# Reading a Nanobody Interface, One Change at a Time

How does a binder hold a surface that is greasy in one place and charged in the next? This site sets that problem. Exposed hydrophobic side chains on strands want to be covered, while nearby acidic groups want a hydrogen bond or a positive charge.

The target is a DUF6894 domain-containing protein from Sphingomonas, and the binder is a nanobody. Every structure and every binding effect here is computed, not measured.

Target sequence: MRYFFHINDGKDLRDSVGVEFASTHEARLQAVQTAGALIADNAHQFWAAEEWSMVVTDADNLILFMLTFNGTMAPAAEQLIRLPQHFLPQIGIPRSGA

Starting nanobody: QVQLVESGGGLVQAGGSLRLSCAASGYLSSFYLMGWFRQAPGKEREGVAAMRPYIPATLYADSVKGRFTISRDKGKNTVYLQMDSLKPEDTATYYCAAEEYSGGENIWDHWGQGTQVTVSS

The predicted pose of the binder on its target:
């Protein structure tokens, strides 16, 4: 089956060629490896957009799965929120508005 | 501006091998495709090989399948074309090219100056 890896890093980057994989498991593994490499190599641009996403489709643009990566700044007064030492399970981290 | 610089061309006897290199001055992450084209005198430019820099996918012209291999160097902005079992008909100027991501059009945005490959019988 042919999988199409569309990326949005603040700009919509369409895949017009695609890649053949024998299974969805292989496509999902490749998606993670590709997303990790692209984010790492473009770390200087990561914070310029609200979200980094990859949408994987078939040839008819049916969404099969997607990956999202978000960075969240603390609310406007960063010094007001501290992660307590030794209080780590189940702590929710606040998100900035999207 | 992005610059592509080819190297590794030369004169080789039929049955021999050459390895072409294409060094990019920009980020490979900006490119959807990188590849090689060739043009012999009096002929139209033709695609030879292409790859996706961040996905293990390659494309080859039928005339070079099994003889040519495109690859990239890990951690470097360089794409290679290994050319084995060379034939006189492989004689051409070889161009490195790159396509940036686009809205679904295959438009090769960047080109090198070319490197000459001459295969003698």
């Amino acid at each position: 089956m042919r999988y199409f890896f569309h990326i949005n890093d603040g700009k919509d980057l369409r895949d017009s060629v695609g890649v053949e994989f024998a299974s969805t498991h292989e496509a999902r593994l490749q998606a993670v490896q590709t997303a990790g490499a692209l984010i790492a190599d473009n770390a200087h641009q990561f914070w310029a957009a609200e979200e980094w996403s990859m949408v994987v489709t078939d040839a008819d643009n049916l969404i099969l799965f997607m990956l999202t990566f978000n960075g969240t700044m603390a609310p406007a007064a960063e010094q007001l929120i501290r992660l307590p030492q030794h209080f780590l399970p189940q702590i929710g981290i606040p998100r900035s508005g999207a | 501006q992005v610059q592509l610089v080819e190297s590794g061309g030369g004169l080789v006897q039929a049955g021999g091998s050459l390895r072409l290199s294409c060094a990019a001055s920009g980020y490979l992450s900006s490119f959807y495709l990188m590849g090689w084209f060739r043009q012999a005198p009096g002929k139209e430019r033709e695609g030879v090989a292409a790859m996706r820099p961040y996905i293990p996918a390659t494309l080859y012209a039928d005339s070079v399948k099994g003889r040519f291999t495109i690859s990239r160097d890990k951690g470097k902005n360089t794409v290679y074309l290994q050319m084995d079992s060379l034939k006189p008909e492989d004689t051409a100027t070889y161009y490195c090219a790159a396509e940036e991501y686009s809205g679904g059009e295959n438009i090769w945005d960047h080109w090198g100056q070319g490197t000459q490959v001459t295969v003698s019988s």

Residues are numbered sequentially along each chain. On the target, Phe5, Ile7, Val19 and Trp52 lie in strands; Gln30, Thr34, Ala37, Leu38, Asp41, Asn42 and His44 lie in helices; Asp9 and the stretch from Leu13 to Gly18 form loops. On the binder, positions 27 to 33 belong to CDR1, 52 to 59 to CDR2, and 99 to 103 to CDR3. Each variant is compared with the parent sequence, meaning the best design so far.

## 1. Positions 27 and 55

Q: Tyr27 packs against the target's His44, and Ile55 against its Phe5, Val19 and Thr34. Can you tell me whether changing tyrosine 27 to threonine and isoleucine 55 to arginine improves or worsens predicted binding?

A: Worsens it, by a large margin in the prediction. The model finds no reliable pose, so new contacts can't be read. Arginine's charge probably suits the greasy surroundings of Phe5 and Val19 poorly. The parent sequence stays.

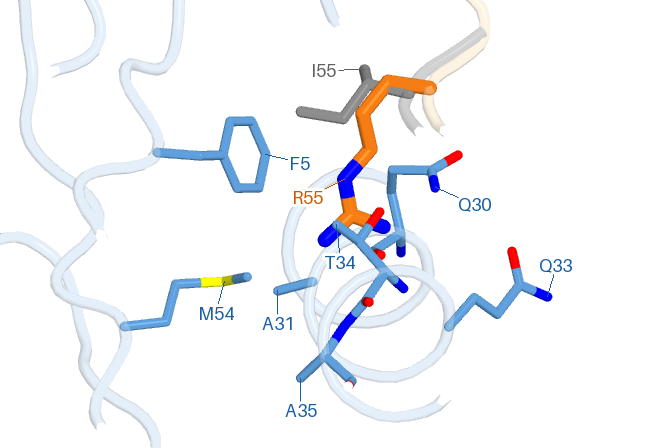
Isoleucine 55 to arginine, laid onto the earlier design's pose, near the target's Phe5 and Thr34; old side chain gray, new one orange, target residues blue. Dashes in these pictures mark polar contacts in a single prediction; some don't hold up in repeat predictions, and the text doesn't count them.

## 2. Positions 32 and 101

Q: Tyr32 hydrogen-bonds to the target's Asp15 and to the backbone of Ser16 and Val17, and packs on Asp15 and Val17. Tyr101 packs on Leu13. Does changing tyrosine 32 to lysine and tyrosine 101 to leucine improve predicted complementarity?

A: No, binding is predicted to worsen. The variant's placement is too uncertain to list contacts. Leucine is smaller than tyrosine and may cover Leu13 less well, but the two changes can't be separated. The parent sequence is unchanged.

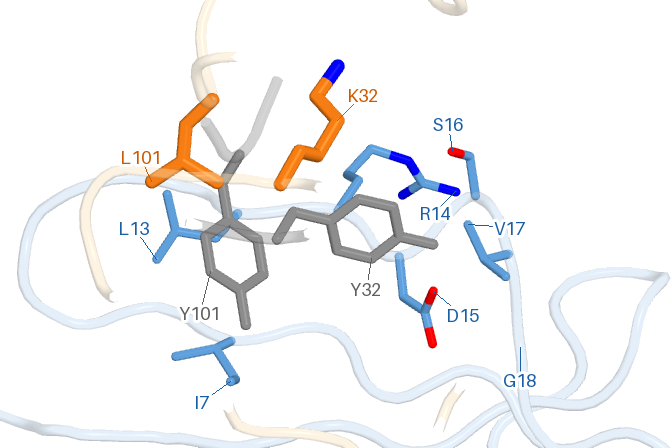
Tyrosine 32 to lysine and tyrosine 101 to leucine, near the target's Leu13, Asp15 and Val17.

## 3. Positions 27 and 102

Q: Tyr27 packs on the target's His44, while Ser102 only grazes Arg14. If we make the changes tyrosine 27 to isoleucine and serine 102 to glutamine, do we lose predicted affinity?

A: Yes, affinity is predicted to fall. No trustworthy pose emerges, and the old contacts don't show which change matters. The parent sequence carries on as it was.

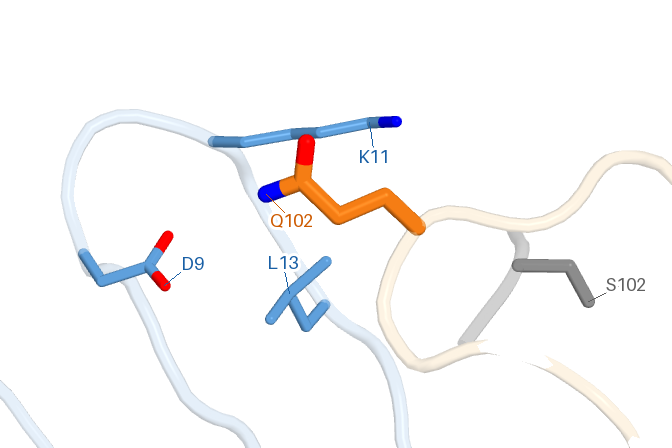
Serine 102 to glutamine, laid onto the earlier design's pose, near the target's Asp9, Lys11 and Leu13.

## 4. Positions 27 and 56

Q: Tyr27 packs on the target's His44 and Pro56 on its Gln30. Could changing tyrosine 27 to arginine and proline 56 to leucine cost the binder some of its predicted grip?

A: Yes, the grip is predicted to loosen. The new arrangement is not modelled confidently, so the loss can't be assigned to either change. Neither is kept.

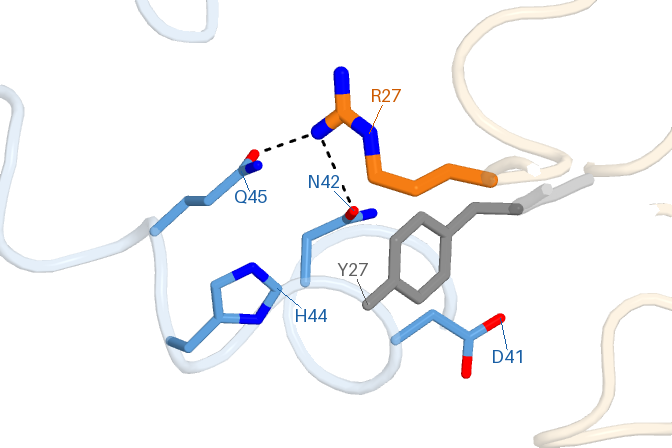
Tyrosine 27 to arginine, near the target's Asp41, Asn42 and His44.

## 5. Positions 54 and 102

Q: Tyr54 makes a backbone hydrogen bond to the target's Thr34, packs on Ala37, Leu38 and Asp41, and hydrogen-bonds to Asp41 through its side chain. Ser102 makes only slight contact with Arg14. I hope you don't mind my asking, but does changing tyrosine 54 to serine and serine 102 to proline reduce how well the binder is predicted to hold on?

A: Yes, the predicted hold is greatly reduced. The model commits to no pose. Serine is probably too small to replace tyrosine's broad packing. The parent sequence stays.

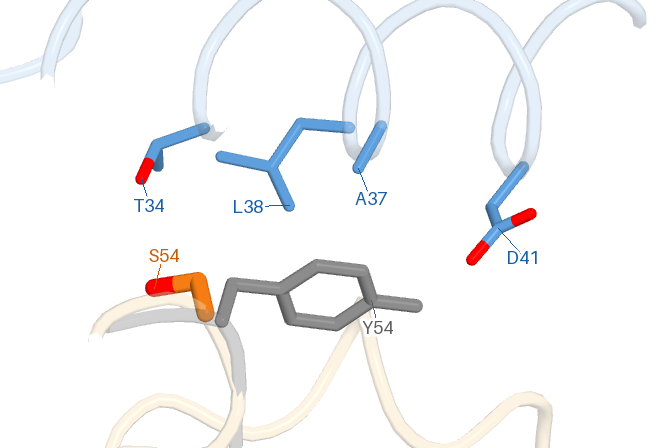
Tyrosine 54 to serine, laid onto the earlier design's pose, near the target's Thr34, Leu38 and Asp41.

## 6. Positions 101 and 103

Q: Tyr101 packs on the target's Leu13; Gly103 has no steady contact. If tyrosine 101 were changed to tryptophan and glycine 103 to arginine, would you call the result a stronger or weaker predicted binder?

A: Stronger, in the prediction. Trp101 now packs on Ile7, Leu13 and Arg14, while Arg103 still lacks a steady contact. Tryptophan's larger aromatic surface is the likelier reason, though the pair was not split. Both changes join the parent sequence.

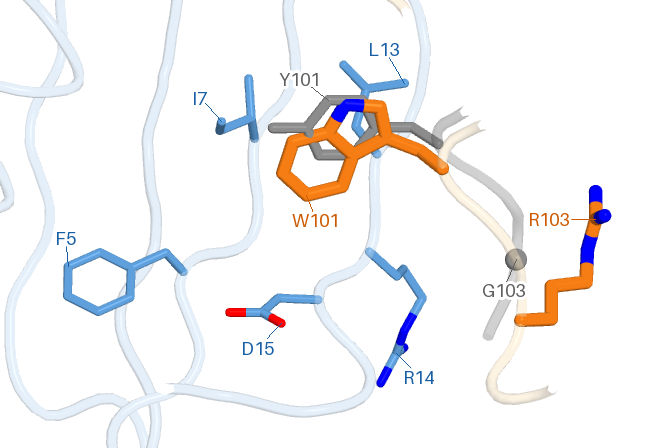
Tyrosine 101 to tryptophan and glycine 103 to arginine, near the target's Ile7, Leu13 and Arg14.

## 7. Positions 27 and 55

Q: Tyr27 now hydrogen-bonds to the target's His44 as well as packing on it, and Ile55 still packs on Phe5, Val19 and Thr34. Can you tell me whether changing tyrosine 27 to phenylalanine and isoleucine 55 to serine improves or worsens predicted binding?

A: Worsens it, and the predicted drop is large. No dependable pose is available. Serine, small and polar, probably leaves the greasy patch poorly covered. Both changes are dropped.

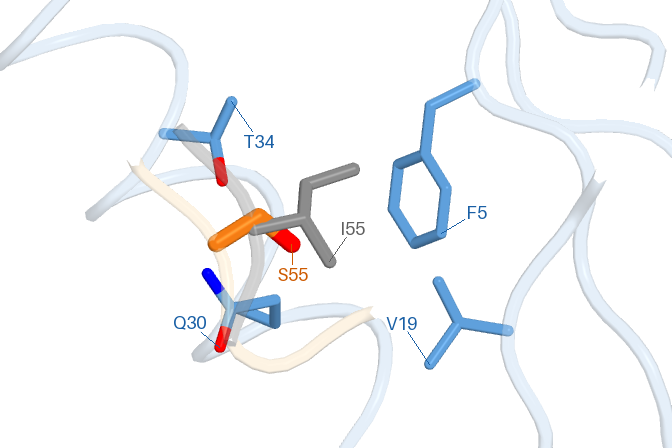
Isoleucine 55 to serine, near the target's Phe5, Val19 and Thr34.

## 8. Positions 52 and 100

Q: Arg52 forms a salt bridge with the target's Asp15; Glu100 has no steady contact. Does changing arginine 52 to tyrosine and glutamate 100 to lysine improve predicted complementarity?

A: No, binding is predicted to worsen greatly. The resulting pose is unclear. Tyrosine carries no positive charge to pair with Asp15, a likely part of the loss. The parent sequence stands.

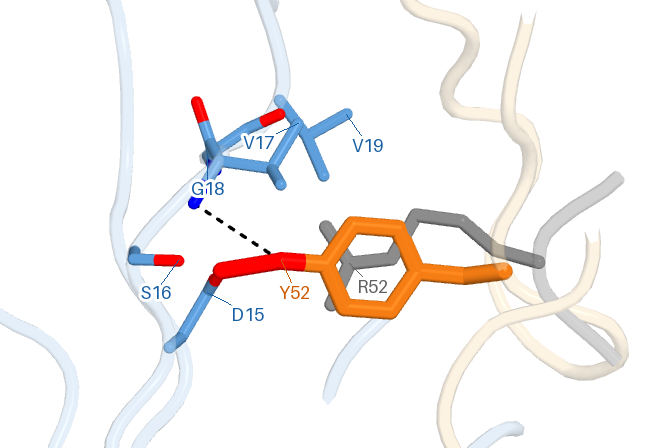
Arginine 52 to tyrosine, near the target's Asp15, Gly18 and Val19.

## 9. Positions 32 and 52

Q: Tyr32 hydrogen-bonds to the target's Asp15 and the backbone of Val17, and packs on both residues. Arg52 holds its salt bridge with Asp15. If we change tyrosine 32 to arginine and arginine 52 to histidine, do we lose predicted affinity?

A: Yes, affinity is predicted to fall. Arg32 makes only slight contact with Arg14 and Ser16, and His52 has no steady contact. Pro56, Ala57 and Leu59 gain packing on Val19 or Val17, but Trp101 loses Ile7. The missing salt bridge probably outweighs these gains. The parent sequence stays.

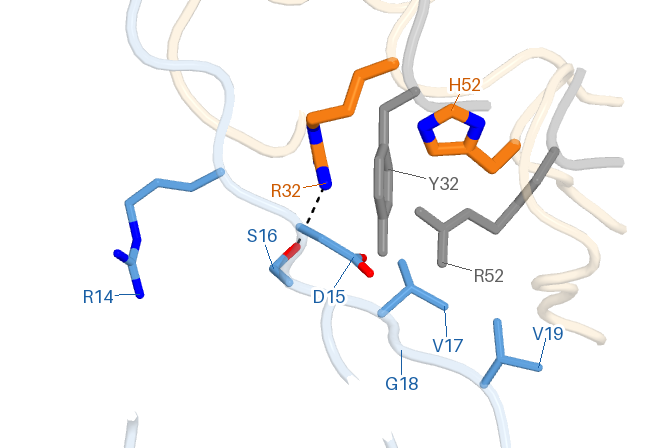
Tyrosine 32 to arginine and arginine 52 to histidine, near the target's Arg14, Asp15 and Val17.

## 10. Positions 32 and 54

Q: Tyr32 has the Asp15 and Val17 contacts just described; Tyr54 keeps its bonds to Thr34 and Asp41 and its packing on Ala37, Leu38 and Asp41. Could changing tyrosine 32 to tryptophan and tyrosine 54 to isoleucine cost the binder some of its predicted grip?

A: Yes, much of it, by this prediction. The new contacts remain unresolved. Isoleucine's side chain cannot hydrogen-bond to Asp41, which may contribute. Nothing is carried forward.

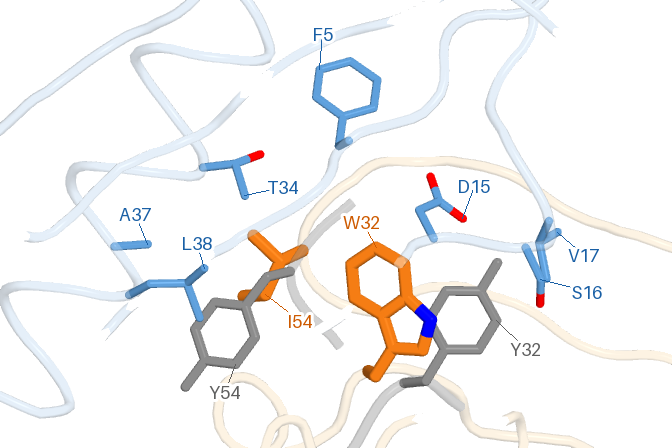
Tyrosine 32 to tryptophan and tyrosine 54 to isoleucine, near the target's Asp15, Val17 and Thr34.

## 11. Positions 32 and 54

Q: The same two tyrosines, with the same contacts, are changed again. I hope you don't mind my asking, but does changing tyrosine 32 to glutamate and tyrosine 54 to leucine reduce how well the binder is predicted to hold on?

A: Yes, the hold is predicted to weaken severely. The model offers no firm pose. Glutamate would bring negative charge towards the acidic Asp15, a plausible penalty. The parent sequence remains.

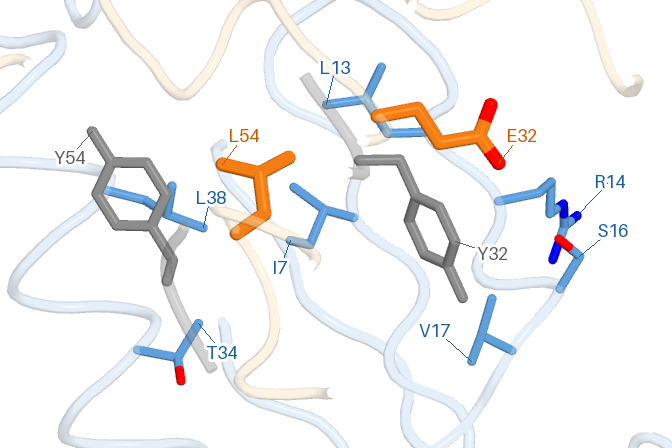
Tyrosine 32 to glutamate and tyrosine 54 to leucine, near the target's Arg14, Val17 and Leu38.

## 12. Positions 54 and 102

Q: Tyr54 bonds to the target's Thr34 and Asp41 and packs on the helix there, while Ser102 lightly touches Arg14. If tyrosine 54 were changed to asparagine and serine 102 to tyrosine, would you call the result a stronger or weaker predicted binder?

A: Weaker, by a large predicted margin. Its pose can't be trusted. Asparagine is smaller and lacks an aromatic ring, so it probably covers less of the helix. Neither change is adopted.

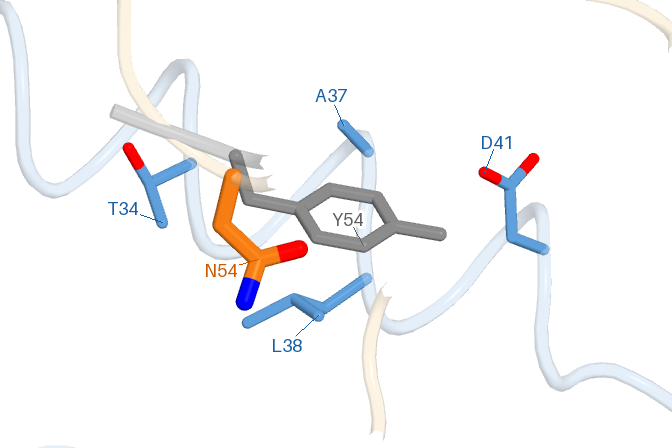
Tyrosine 54 to asparagine, laid onto the earlier design's pose, near the target's Thr34, Leu38 and Asp41.

## 13. Positions 32 and 52

Q: Tyr32 and Arg52 both engage the target's Asp15, the first by hydrogen bond and packing, the second by salt bridge. Can you tell me whether changing tyrosine 32 to leucine and arginine 52 to aspartate improves or worsens predicted binding?

A: Worsens it, with a large predicted loss. No pose is settled. Aspartate would place negative charge where a positive one paired with Asp15, so repulsion is likely. The parent sequence stays.

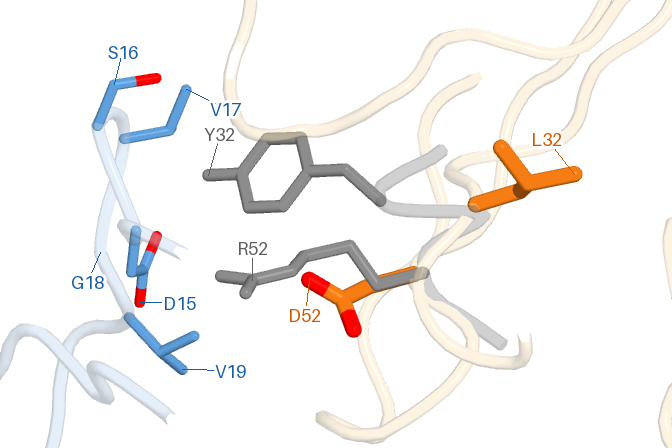
Tyrosine 32 to leucine and arginine 52 to aspartate, laid onto the earlier design's pose, near the target's Asp15 and Val17.

## 14. Positions 29 and 55

Q: Ser29 hydrogen-bonds to the target's Asn42, and Ile55 packs on Phe5, Val19 and Thr34. Does changing serine 29 to tyrosine and isoleucine 55 to phenylalanine improve predicted complementarity?

A: Yes, binding is predicted to improve greatly. Tyr29 hydrogen-bonds to Asp9 and Trp52 and packs on Asp9, Leu38 and Asn42. Phe55 keeps all three of isoleucine's contacts, and Pro56 adds Phe21. Tyrosine's greater size and polar hydroxyl probably help. Both changes are carried forward.

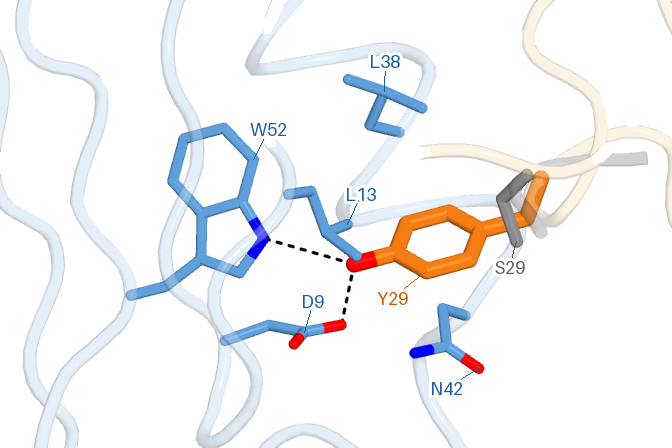
Serine 29 to tyrosine, near the target's Asp9, Leu38 and Trp52.

## 15. Positions 29 and 52

Q: Tyr29 now has the contacts just listed, and Arg52 pairs with the target's Asp15. If we change tyrosine 29 to threonine and arginine 52 to tyrosine, do we lose predicted affinity?

A: Yes, a great deal in the prediction. The pose shifts: Thr29 has no steady contact, and Tyr52 hydrogen-bonds to the backbone of Gly18 and packs on Val19. Ser30 and Lys74 gain bonds to Asn42 and Asp41, but Tyr27 loses His44. Losing both tyrosine 29's reach and the Asp15 salt bridge probably costs more. The parent sequence stays.

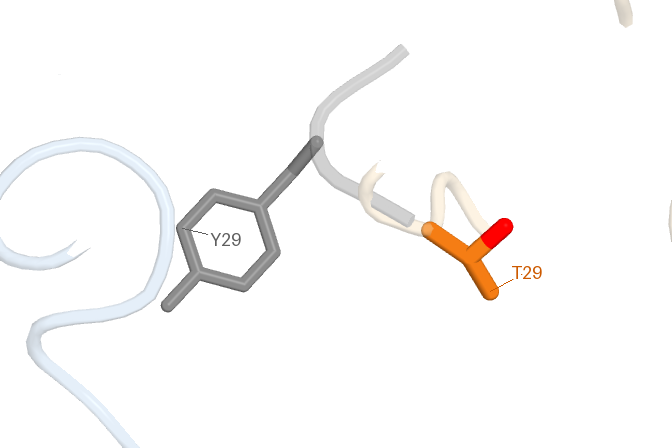
Tyrosine 29 to threonine, with the old binder laid onto the new pose; no target residue is close enough to be drawn.

## 16. Positions 32 and 102

Q: Tyr32 bonds to the target's Asp15 and the backbone of Ser16 and Val17, and packs on Asp15 and Val17; Ser102 grazes Arg14. Could changing tyrosine 32 to asparagine and serine 102 to glycine cost the binder some of its predicted grip?

A: No, the grip is predicted to tighten. Asn32 makes only light contact with residues 14 to 17, but Gly102 gains a backbone-to-backbone hydrogen bond with Arg14. Tyr29 adds Leu13, and Leu33 and Arg52 add Val17; Pro56 loses Phe21 and Trp101 loses Arg14. The smaller side chains may let neighbors settle closer. Both changes are kept.

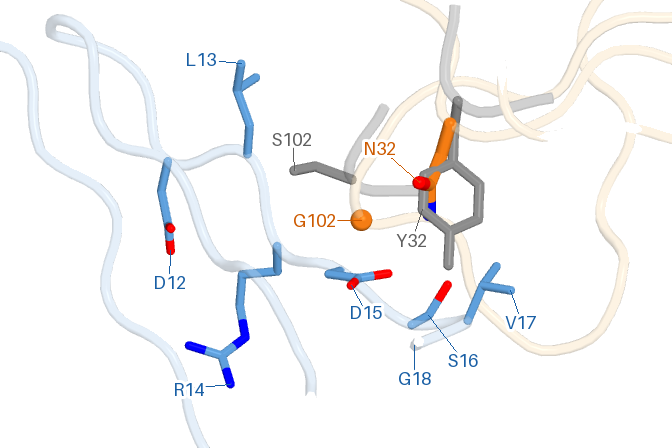
Tyrosine 32 to asparagine and serine 102 to glycine, near the target's Arg14, Asp15 and Val17.

## 17. Positions 27 and 99

Q: Tyr27 packs on the target's His44, and Glu99 lightly touches Ser16 and Val17. I hope you don't mind my asking, but does changing tyrosine 27 to lysine and glutamate 99 to lysine reduce how well the binder is predicted to hold on?

A: No, the hold is predicted to become firmer. Lys27 still packs on His44, and its side chain hydrogen-bonds to the backbone of Asp41. Lys99 touches what glutamate did. Ala57 regains Val19, and Trp101 regains Arg14. Positive charge near acidic Asp41 may help, though the pair leaves this open. Both changes enter the parent sequence.

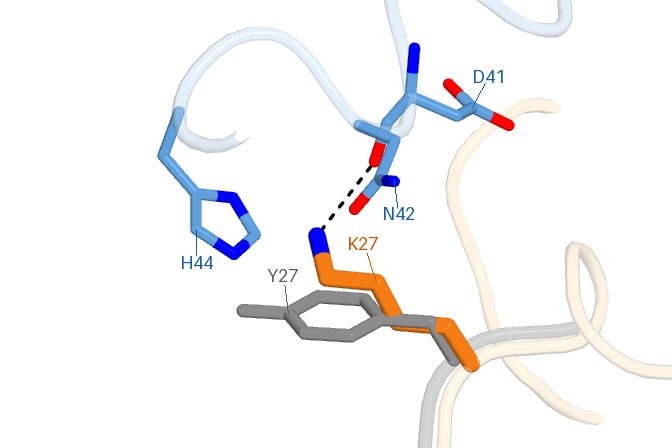
Tyrosine 27 to lysine, near the target's Asp41, Asn42 and His44.

## 18. Positions 29 and 55

Q: Tyr29 bonds to the target's Asp9 and Trp52 and packs on Asp9, Leu13, Leu38 and Asn42. Phe55 packs on Phe5, Val19, Gln30 and Thr34. If tyrosine 29 were changed to glycine and phenylalanine 55 to isoleucine, would you call the result a stronger or weaker predicted binder?

A: Weaker, in the prediction. Gly29 only brushes Leu13 and Leu38, while Ile55 loses just Gln30. Glycine has no side chain to replace tyrosine's bonds, probably the larger loss. The parent sequence stays.

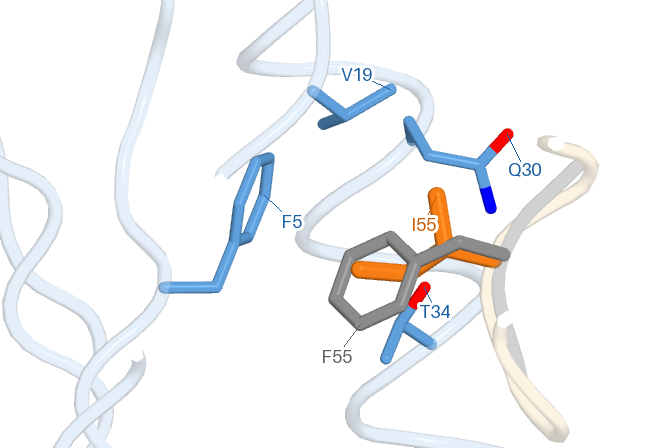
Phenylalanine 55 to isoleucine, near the target's Phe5, Val19 and Gln30.

## The final design

The best design is therefore the variant from section 17, predicted to bind far more strongly than the starting nanobody.

Final sequence: QVQLVESGGGLVQAGGSLRLSCAASGKLYSFNLMGWFRQAPGKEREGVAAMRPYFPATLYADSVKGRFTISRDKGKNTVYLQMDSLKPEDTATYYCAAKEWGRGENIWDHWGQGTQVTVSS

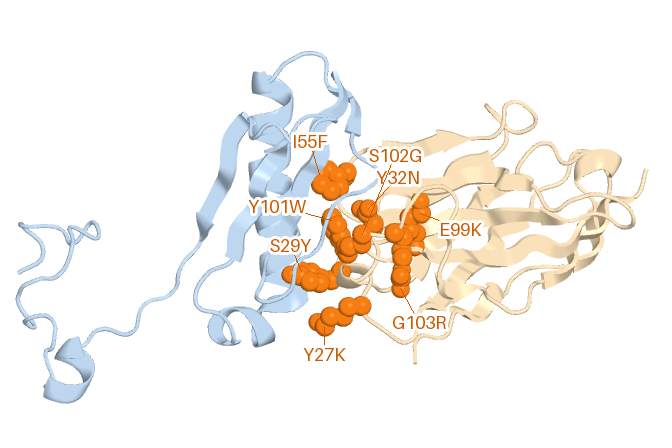
The whole final complex, target pale blue and binder pale orange, with side chains that differ from the start as orange spheres.

## What this target wants from a binder

The predictions favor a large aromatic residue that can also hydrogen-bond at position 29, where tyrosine reaches the target's Asp9 and Trp52; threonine and glycine both accompany losses. Position 55 wants a greasy side chain against Phe5 and Val19. Phenylalanine is in the best design and isoleucine is workable, while arginine and serine are best avoided.

Keep Tyr54 and Arg52. Every replacement tried at either position came with a predicted loss, though always alongside a second change. Tyrosine 54 serves Thr34, Leu38 and Asp41, and arginine 52 supplies the positive charge that Asp15 favors. At position 101, broad, aromatic tryptophan covers Ile7 and Leu13, and leucine looks like a poor substitute.

Other positions need more caution. Lysine at 27, asparagine at 32 and glycine at 102 all appear in the best design, but each arrived with a partner. Arginine at 27 accompanied a loss, so positive charge alone is no guarantee there. At 32, lysine, arginine, tryptophan, glutamate and leucine all came with losses, and at 102 so did glutamine, proline and tyrosine. Testing these changes singly would show which ones matter.